The target is the head decoration protein of Acinetobacter: MVKSYVKKQVTSDWLAEELDGNHRPSRENVIIAVDQSLVDGQVVSYNSNKEIQAYSGAVSEVAAGIYTGKSVTTDSSNTANGVIVARIAKVVAENLVFKDGLTAGQEAAALDDLAKINITLVRLAYLA

The starting binder is a nanobody, numbered sequentially along its chain: QVQLQESGGGLVQPGGSLRLSCAASGRTDGIRYGSWFRQAPGKEREFVATASWRLGYTFYADSVQGRFTVSRDNAKNTVYLQMNSLKPEDTAVYYCAILERISRSYLVYYWGQGTQVTVSS

Modelled complex:
């Protein structure tokens, strides 16, 4: 007999550890680019304007962090303010969100980029 | 909906080996990883090992590192736990746990029924 539990993802489902401190040193305030739809745990990159976009896996694209917070959608005219985890954290890789259609290789490349900024992987230690 | 079938438990002498299997069937395209947990009598359930479905990352509890190997067969949608150099403290019910992402915002966690592993002389 299989038992199952459905859960809406929140930041604590993917963010296992971050630097301690009142100012949340692992996090960065960012501007979210136009035409974005981001959810909690989404892997992101900076565009050429230094604004946050969903990581798309393009050649030379570097994953810059992971979006934290409520789902956000920007239209074609307006940016939004947001927060990402941008450094020195431990995350549950299985709970990160990627843009639809990425290959396993593109996802792995993003995780390698995150490791270079000391965002490293931990296993799922807790099941609801 | 995912269905789980665990197998491979049993009685073994210290130093012996067993291989556990957890076969996933039904809707399997959203599965992100397979994990093994165990629970000894009178103790809390503890993490043993995990294998990522797409990326192949593996993680192990310190108590089993070097002795246990988690692996996956994509063609059979099956996760395995190869347990070598078994010790009496490995005696427990071993549970397969599966994580499925069903949307960008929703996860489903599945638990198997468990299989008994007993290590004794």
């Amino acid at each position: 007999m299989v038992k199952s539990y459905v859960k809406k993802q929140v930041t604590s489902d993917w963010l296992a550890e971050e630097l301690d401190g009142n100012h949340r040193p692992s996090r960065e305030n960012v501007i979210i680019a136009v035409d974005q739809s981001l959810v909690d745990g989404q892997v992101v990159s900076y565009n050429s304007n230094k604004e946050i976009q969903a990581y798309s896996g393009a050649v030379s694209e570097v994953a810059a962090g992971i979006y934290t917070g409520k789902s956000v959608t920007t239209d074609s005219s307006n940016t939004a303010n947001g927060v990402i985890v941008a450094r020195i954290a431990k995350v549950v890789a299985e709970n990160l969100v990627f843009k639809d259609g990425l290959t396993a290789g593109q996802e792995a490349a993003a995780l390698d980029d995150l490791a270079k900024i000391n965002i490293t992987l931990v296993r799922l230690a807790y099941l609801a | 909906q995912v269905q789980l079938q665990e197998s491979g438990g049993g009685l073994v002498q210290p130093g012996g080996s067993l291989r556990l299997s957890c076969a996933a069937s039904g809707r399997t395209d959203g599965i992100r990883y397979g994990s093994w947990f165990r629970q000894a009598p009178g103790k809390e359930r503890e993490f043993v090992a995990t294998a990522s479905w797409r990326l192949g990352y593996t993680f192990y509890a310190d108590s089993v590192q070097g002795r246990f190997t988690v692996s996956r067969d994509n063609a059979k949608n099956t996760v395995y736990l190869q347990m070598n150099s078994l010790k009496p403290e490995d005696t427990a019910v071993y549970y397969c746990a599966i994580l499925e992402r069903i949307s960008r915002s929703y996860l489903v966690y599945y638990w198997g029924q468990g299989t008994q592993v007993t290590v004794s002389s």

The binder's CDR3 pairs its backbone with the target's N-terminal strand, while CDR1 and CDR2 meet the target's helices near Glu94 and Glu107 and its C-terminal stretch around Leu124. All structures and outcomes here are computed predictions, untested by experiment. Each variant modifies the parent sequence, meaning the best binder so far.

Problem. In CDR3, Tyr106 rests against target Lys7 and Lys8, and Leu107 pairs its backbone with Lys7. Identify the predicted impact of Tyr106Ser + Leu107Pro on binding strength.

Solution. Predicted strength decreases sharply, and no reliable binding pose emerges. Proline lacks an amide hydrogen and probably disrupts strand pairing, though losing the tyrosine ring may also matter.

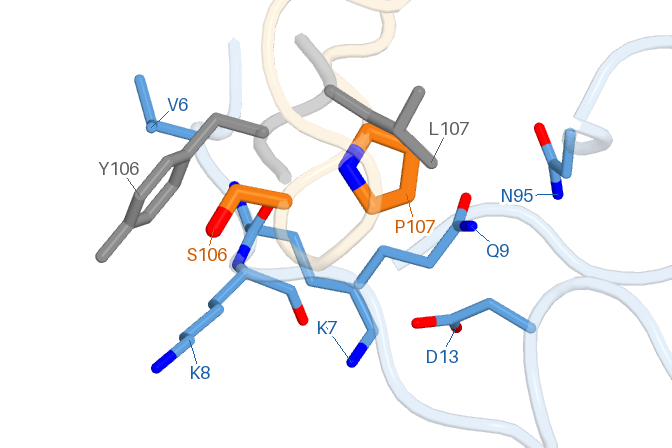
Tyr106Ser + Leu107Pro is overlaid on the parent's pose near target Lys7 and Lys8, with old side chains gray, new ones orange and target residues blue. Here and below, any dashes link polar atoms that lie close in one sampled model; the text goes by what most predictions agree on, which may be fewer bonds.

Problem. CDR3's Arg101 hydrogen-bonds to target Gln9 and the Asn95 backbone, while Ser105 pairs its backbone with Gln9. Does Arg101Gly + Ser105Asp weaken the modelled interaction?

Solution. Yes, it is predicted to weaken greatly, leaving the binder's placement uncertain. Glycine cannot replace arginine's side-chain bonds, and aspartate may be too polar beside target Val39.

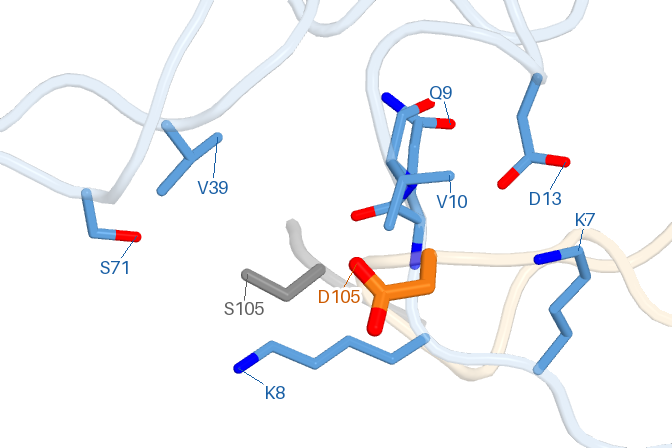
Ser105Asp is overlaid on the parent's pose near target Gln9 and Val39.

Problem. CDR3's Leu99 grazes target Asn95, while Tyr109 pairs with the target's Tyr5 backbone and contacts Lys7, Leu124 and Leu127. Does Leu99Asp + Tyr109His weaken or strengthen the predicted grip?

Solution. It weakens the predicted grip severely, with no dependable pose. Histidine may cover the nonpolar patch poorly, and aspartate may be costly to bury.

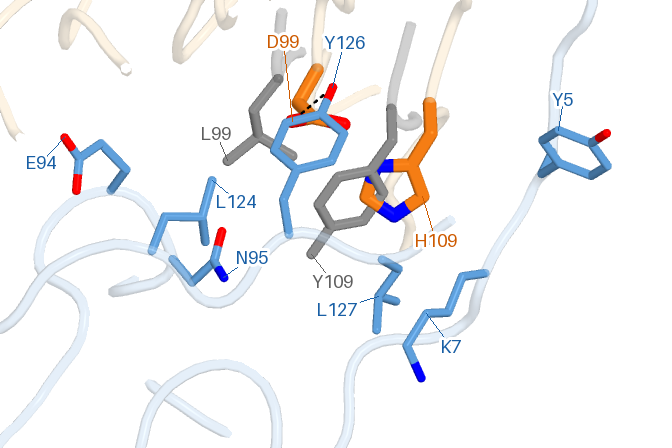
Leu99Asp + Tyr109His appears with target Tyr5, Asn95 and Leu127.

Problem. CDR1's Arg32 brushes target Glu94. CDR3's Arg104 hydrogen-bonds to target Ser37 and Gln42 and lies against Val39 and Val97. How does Arg32His + Arg104Trp affect computed binding strength?

Solution. Computed strength falls steeply, and the pose becomes unreliable. A rigid indole probably cannot reproduce the several bonds made by binder Arg104.

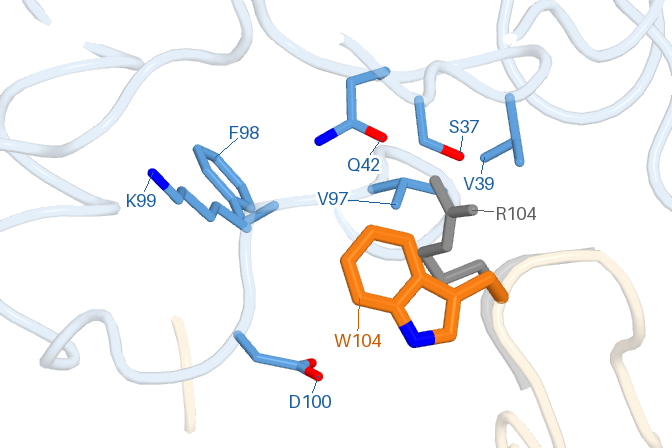
Arg104Trp appears with target Ser37, Val39, Gln42 and Val97.

Problem. Binder Leu99 lightly contacts target Asn95, and binder Arg101 links target Gln9 and Asn95. Does Leu99Tyr + Arg101Thr weaken the predicted interaction?

Solution. Yes, the predicted interaction is far weaker, without a convincing pose. Threonine is probably too short to make that link, and tyrosine may crowd the loop.

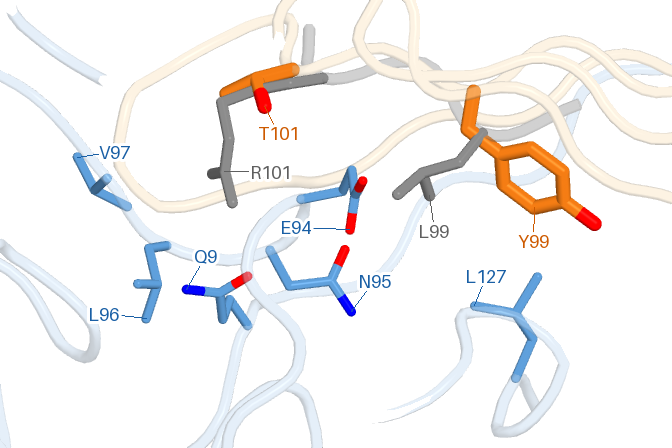
Leu99Tyr + Arg101Thr appears with target Gln9 and Asn95.

Problem. Binder Leu99 skims target Asn95, while binder Tyr106 covers target Lys7 and Lys8. Would Leu99Ser + Tyr106Trp loosen or tighten the modelled grip?

Solution. It loosens the modelled grip greatly. No trustworthy pose shows why, but serine may remove support within CDR3, or tryptophan may fit poorly.

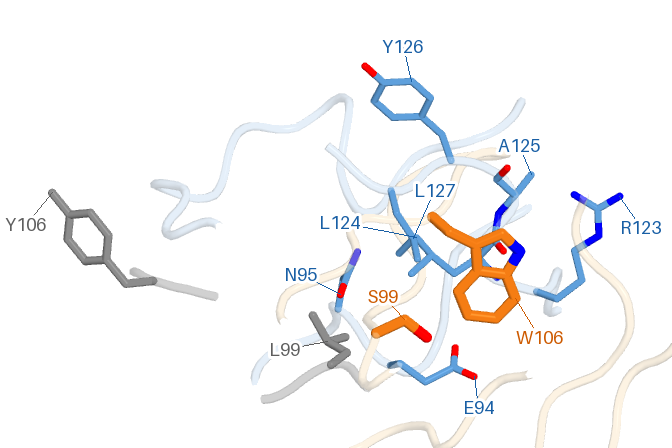
Leu99Ser + Tyr106Trp is overlaid on the parent's pose, with target Asn95 and Leu127.

Problem. CDR2's Tyr57 lies against target Leu111 and Leu121, and CDR3's Ser105 pairs with the target's Gln9 backbone. Identify the predicted effect of Tyr57Phe + Ser105Val.

Solution. Predicted binding strength is essentially unaffected, so the parent sequence stays. Phenylalanine keeps both leucine contacts, suggesting that the hydroxyl is dispensable. Valine preserves the backbone bond and touches target Val39.

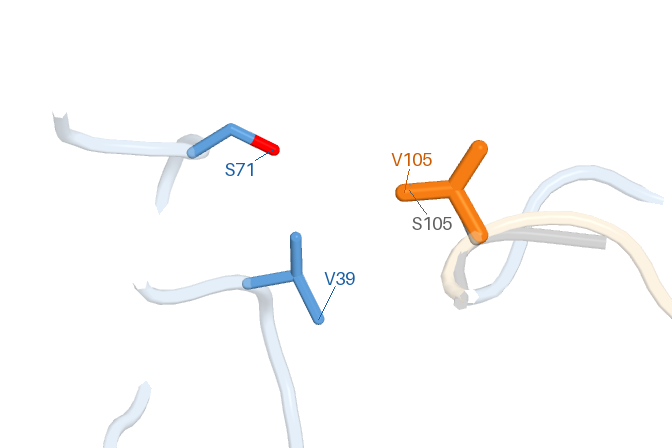
Ser105Val appears with target Val39 and Ser71.

Problem. Binder Ser105 and Leu107 make backbone bonds with target Gln9 and Lys7, respectively. Does Ser105Thr + Leu107Ile weaken the computed interaction?

Solution. No, the computed interaction is about the same, and neither substitution is kept. Both bonds survive, with threonine touching target Val39 and isoleucine leaning on target Lys7. These beta-branched residues probably suit the extended backbone.

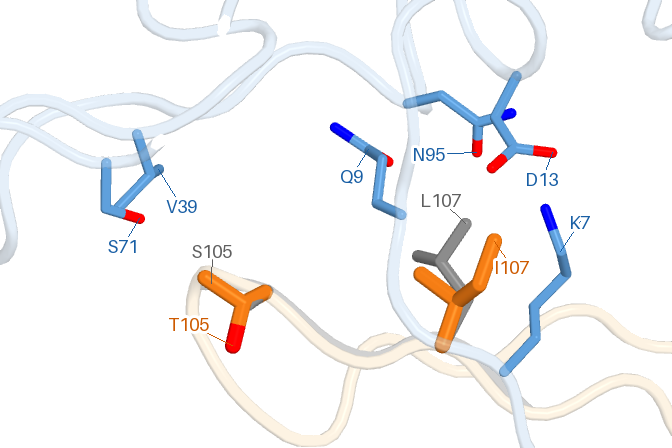
Ser105Thr + Leu107Ile appears with target Lys7, Gln9 and Val39.

Problem. Binder Arg101 bonds to target Gln9 and Asn95, and binder Tyr106 lies along target Lys7 and Lys8. Does Arg101Leu + Tyr106Asp weaken or strengthen the expected grip?

Solution. It weakens the expected grip drastically, leaving no credible pose. Any attraction between aspartate and the lysines apparently cannot repay the lost ring and arginine bonds.

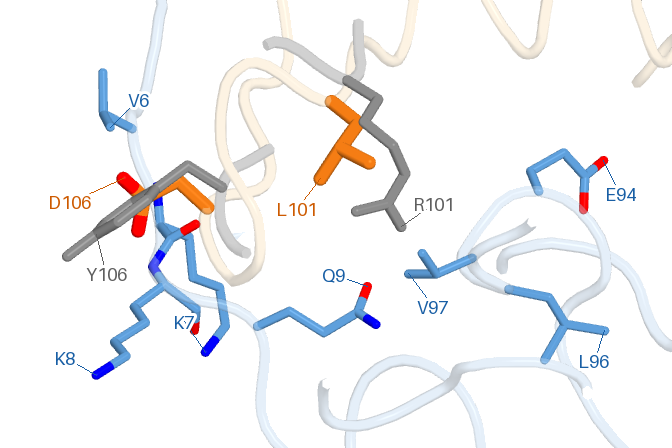
Arg101Leu + Tyr106Asp is overlaid on the parent's pose near target Lys7, Lys8 and Gln9.

Problem. CDR2's Tyr57 contacts target Leu111 and Leu121, and CDR3's Tyr110 contacts target Val2 and Ser4. Identify the predicted impact of Tyr57Arg + Tyr110Thr.

Solution. Predicted binding strength increases, and this variant becomes the parent sequence. Arg57 still touches target Leu121, while adding a salt bridge to Glu94 and a hydrogen bond to the Val122 backbone. Thr110 hydrogen-bonds to target Ser4. Either substitution may help by satisfying polar groups that the tyrosines left unpaired.

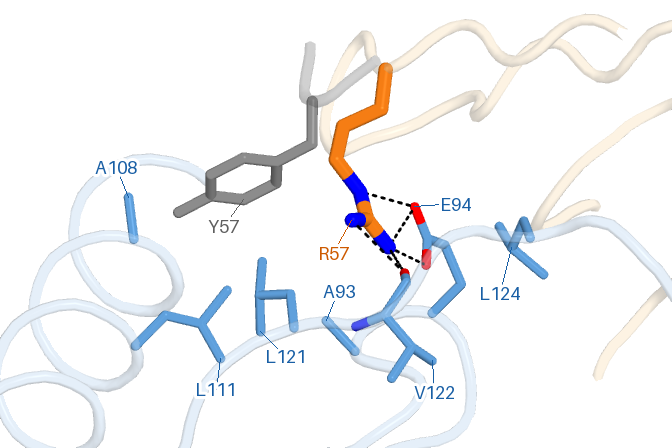
Tyr57Arg appears with target Glu94, Leu121 and Val122.

Problem. In CDR2, Thr58 makes no lasting contact, and Phe59 now rests on target Arg123 and Leu124. Does Thr58Ile + Phe59Asp weaken the modelled interaction?

Solution. No, the modelled interaction tightens, and both substitutions are carried forward. Asp59 forms a salt bridge with target Arg123 and hydrogen bonds with the Leu124 and Ala125 backbone. Ile58 only brushes target Leu124. The likely gain is a carboxylate that complements both a positive charge and backbone amides.

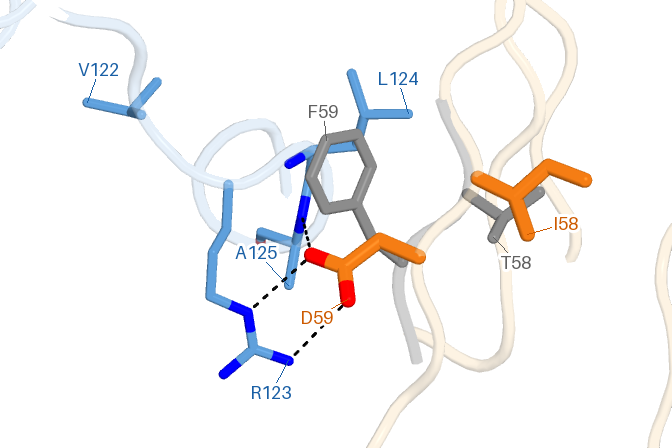
Thr58Ile + Phe59Asp appears with target Arg123, Leu124 and Ala125.

Problem. Binder Arg104 bonds to target Ser37 and Gln42 beside Val39 and Val97, while binder Tyr106 touches target Lys7 and Lys8. Would Arg104Tyr + Tyr106His loosen or tighten the predicted grip?

Solution. It loosens the predicted grip. Tyr104 keeps the valine contacts but bonds to target Asp100 instead, and His106 touches only target Lys8. The new bonds may be a poor exchange, or the smaller ring may cover too little of the strand.

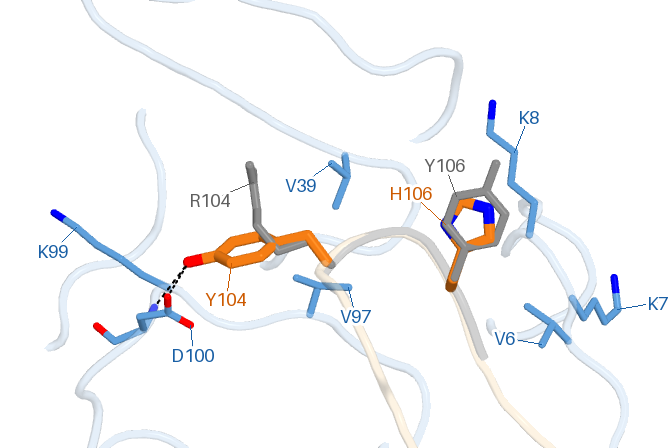
Arg104Tyr + Tyr106His appears with target Lys8, Val39, Val97 and Asp100.

Problem. CDR1's Tyr33 sits against target Glu94 and Leu127, and CDR2's Thr50 against target Leu124. How does Tyr33Lys + Thr50Ser affect computed binding strength?

Solution. Computed strength increases, giving a new parent sequence. Lys33 stays against target Glu94 and hydrogen-bonds to the Leu124 backbone. Binder Ser50 keeps its contact with that leucine, now joined by Ser52. Lysine's charge plausibly suits the nearby glutamate, while the smaller serine may allow a closer fit.

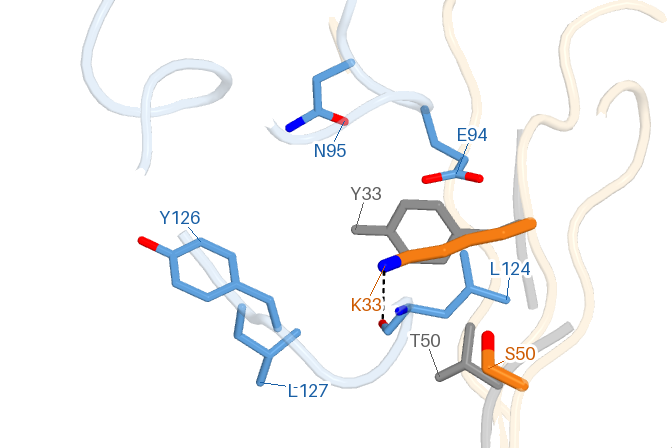
Tyr33Lys + Thr50Ser appears with target Glu94, Leu124 and Leu127.

Problem. Binder Ile58 grazes target Leu124, while binder Asp59 engages target Arg123 and the Leu124 and Ala125 backbone. Does Ile58Phe + Asp59Lys weaken the predicted interaction?

Solution. Yes, the predicted interaction weakens greatly. Phe58 finds no steady partner. Lys59 bonds to the target's Val122 backbone, but aspartate's salt bridge and hydrogen bonds vanish, as does binder Lys33's bond. Repulsion from target Arg123 is a likely cause.

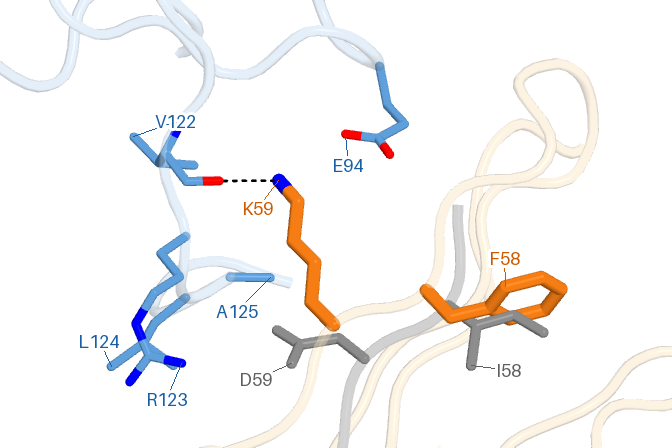
Ile58Phe + Asp59Lys appears with target Val122, Arg123 and Leu124.

Problem. Binder Ser50 touches target Leu124, and binder Arg101 bridges target Gln9 and Asn95. Does Ser50Ile + Arg101Lys weaken or strengthen the modelled grip?

Solution. It weakens the modelled grip severely. Lys101 holds target Asn95 but loses Gln9, suggesting that charge alone cannot replace arginine's forked tip. Ile50 still touches target Leu124, but binder Lys33 loses its bond there, perhaps through crowding.

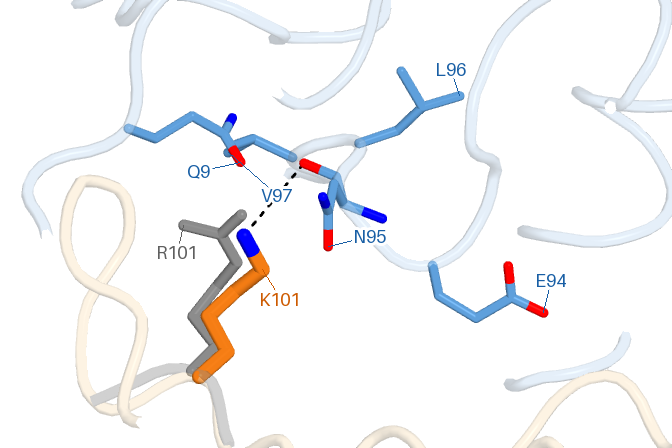
Arg101Lys appears with target Gln9 and Asn95.

Problem. Binder Lys33 touches target Glu94 and bonds to Leu124, while binder Arg101 bonds to target Gln9 and Asn95. Identify the predicted effect of Lys33Trp + Arg101Ile.

Solution. Predicted binding strength decreases. Trp33 lies against target Glu94 and Leu127, and Ile101 against target Asn95. This packing probably compensates only partly for the hydrogen bonds lost at both positions.

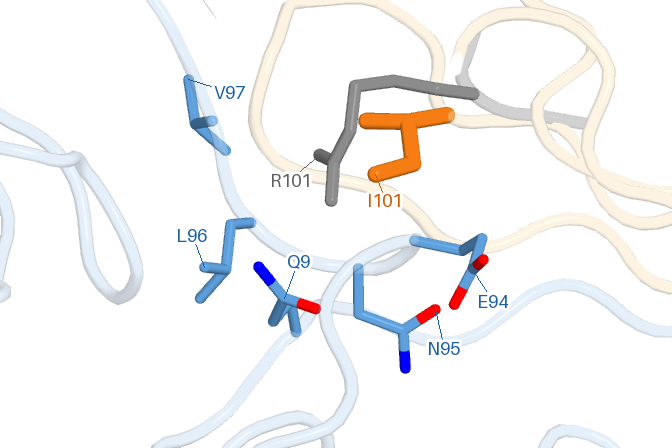
Arg101Ile appears with target Gln9, Asn95 and Val97.

Problem. Binder Asp59 holds target Arg123, Leu124 and Ala125, and binder Tyr106 spans target Val6 to Lys8. Does Asp59Gln + Tyr106Phe weaken the computed interaction?

Solution. Yes, the computed interaction weakens. Gln59 retains the bond to target Leu124 but loses the Arg123 salt bridge and Ala125 bond, while Phe106 loses target Val6. The missing negative charge probably matters, though its effect is not isolated.

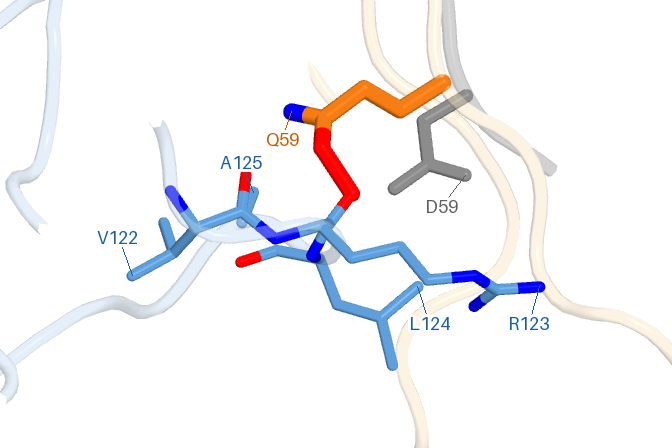
Asp59Gln appears with target Arg123, Leu124 and Ala125.

Problem. Binder Arg57 pairs with target Glu94, bonds to Val122 and touches Leu121 and Leu124. Binder Arg101 links target Gln9 and Asn95. Would Arg57Gln + Arg101Tyr loosen or tighten the predicted grip?

Solution. It loosens the predicted grip greatly. Tyr101 bonds to both of arginine's partners, whereas Gln57 keeps only the contact with target Leu124. This points toward the losses at position 57, although binder Arg104 also gives up a bond to target Ser37.

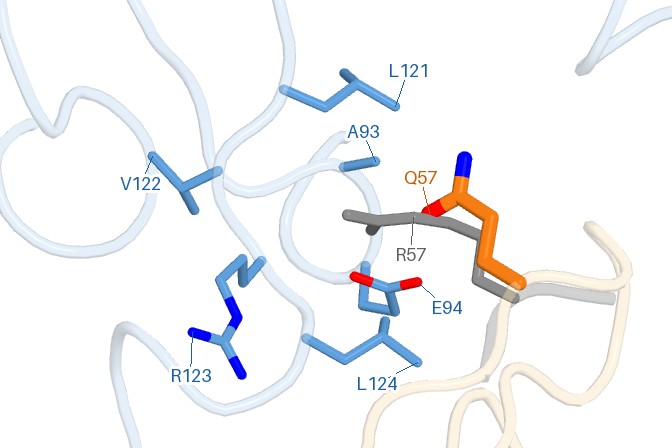
Arg57Gln appears with target Glu94, Val122 and Leu124.

The best design, predicted to bind far better than the start, carries Tyr33Lys + Thr50Ser + Tyr57Arg + Thr58Ile + Phe59Asp + Tyr110Thr: QVQLQESGGGLVQPGGSLRLSCAASGRTDGIRKGSWFRQAPGKEREFVASASWRLGRIDYADSVQGRFTVSRDNAKNTVYLQMNSLKPEDTAVYYCAILERISRSYLVYTWGQGTQVTVSS

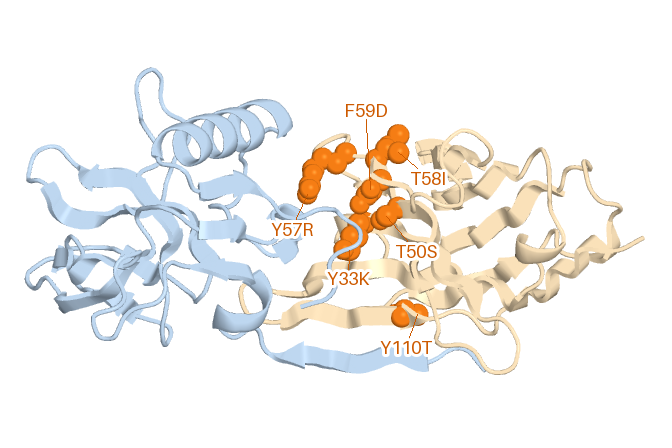
The final complex shows the target in pale blue, the binder in pale orange and the substituted side chains as orange spheres.

The predictions favor a binder that pairs with the target's N-terminal strand and complements the charges and backbone groups around its C-terminal stretch. Binder positions 105, 107, 109 and 111 supply the backbone pairing, with beta-branched residues tolerated at 105 and 107. Alongside them, the favored residues are tyrosine at 106 and 109, threonine at 110, and arginine at 101 and 104, where each reaches several hydrogen-bond partners.

In CDR1 and CDR2, the predictions favor Lys33 and Arg57 beside target Glu94, Asp59 facing target Arg123 and the adjoining backbone, and a small residue at binder position 50. They disfavor proline in the paired strand, removing or reversing the charge at 59, and replacing the arginines at 57, 101 or 104. Because every variant changes two residues, each single-position preference remains an inference.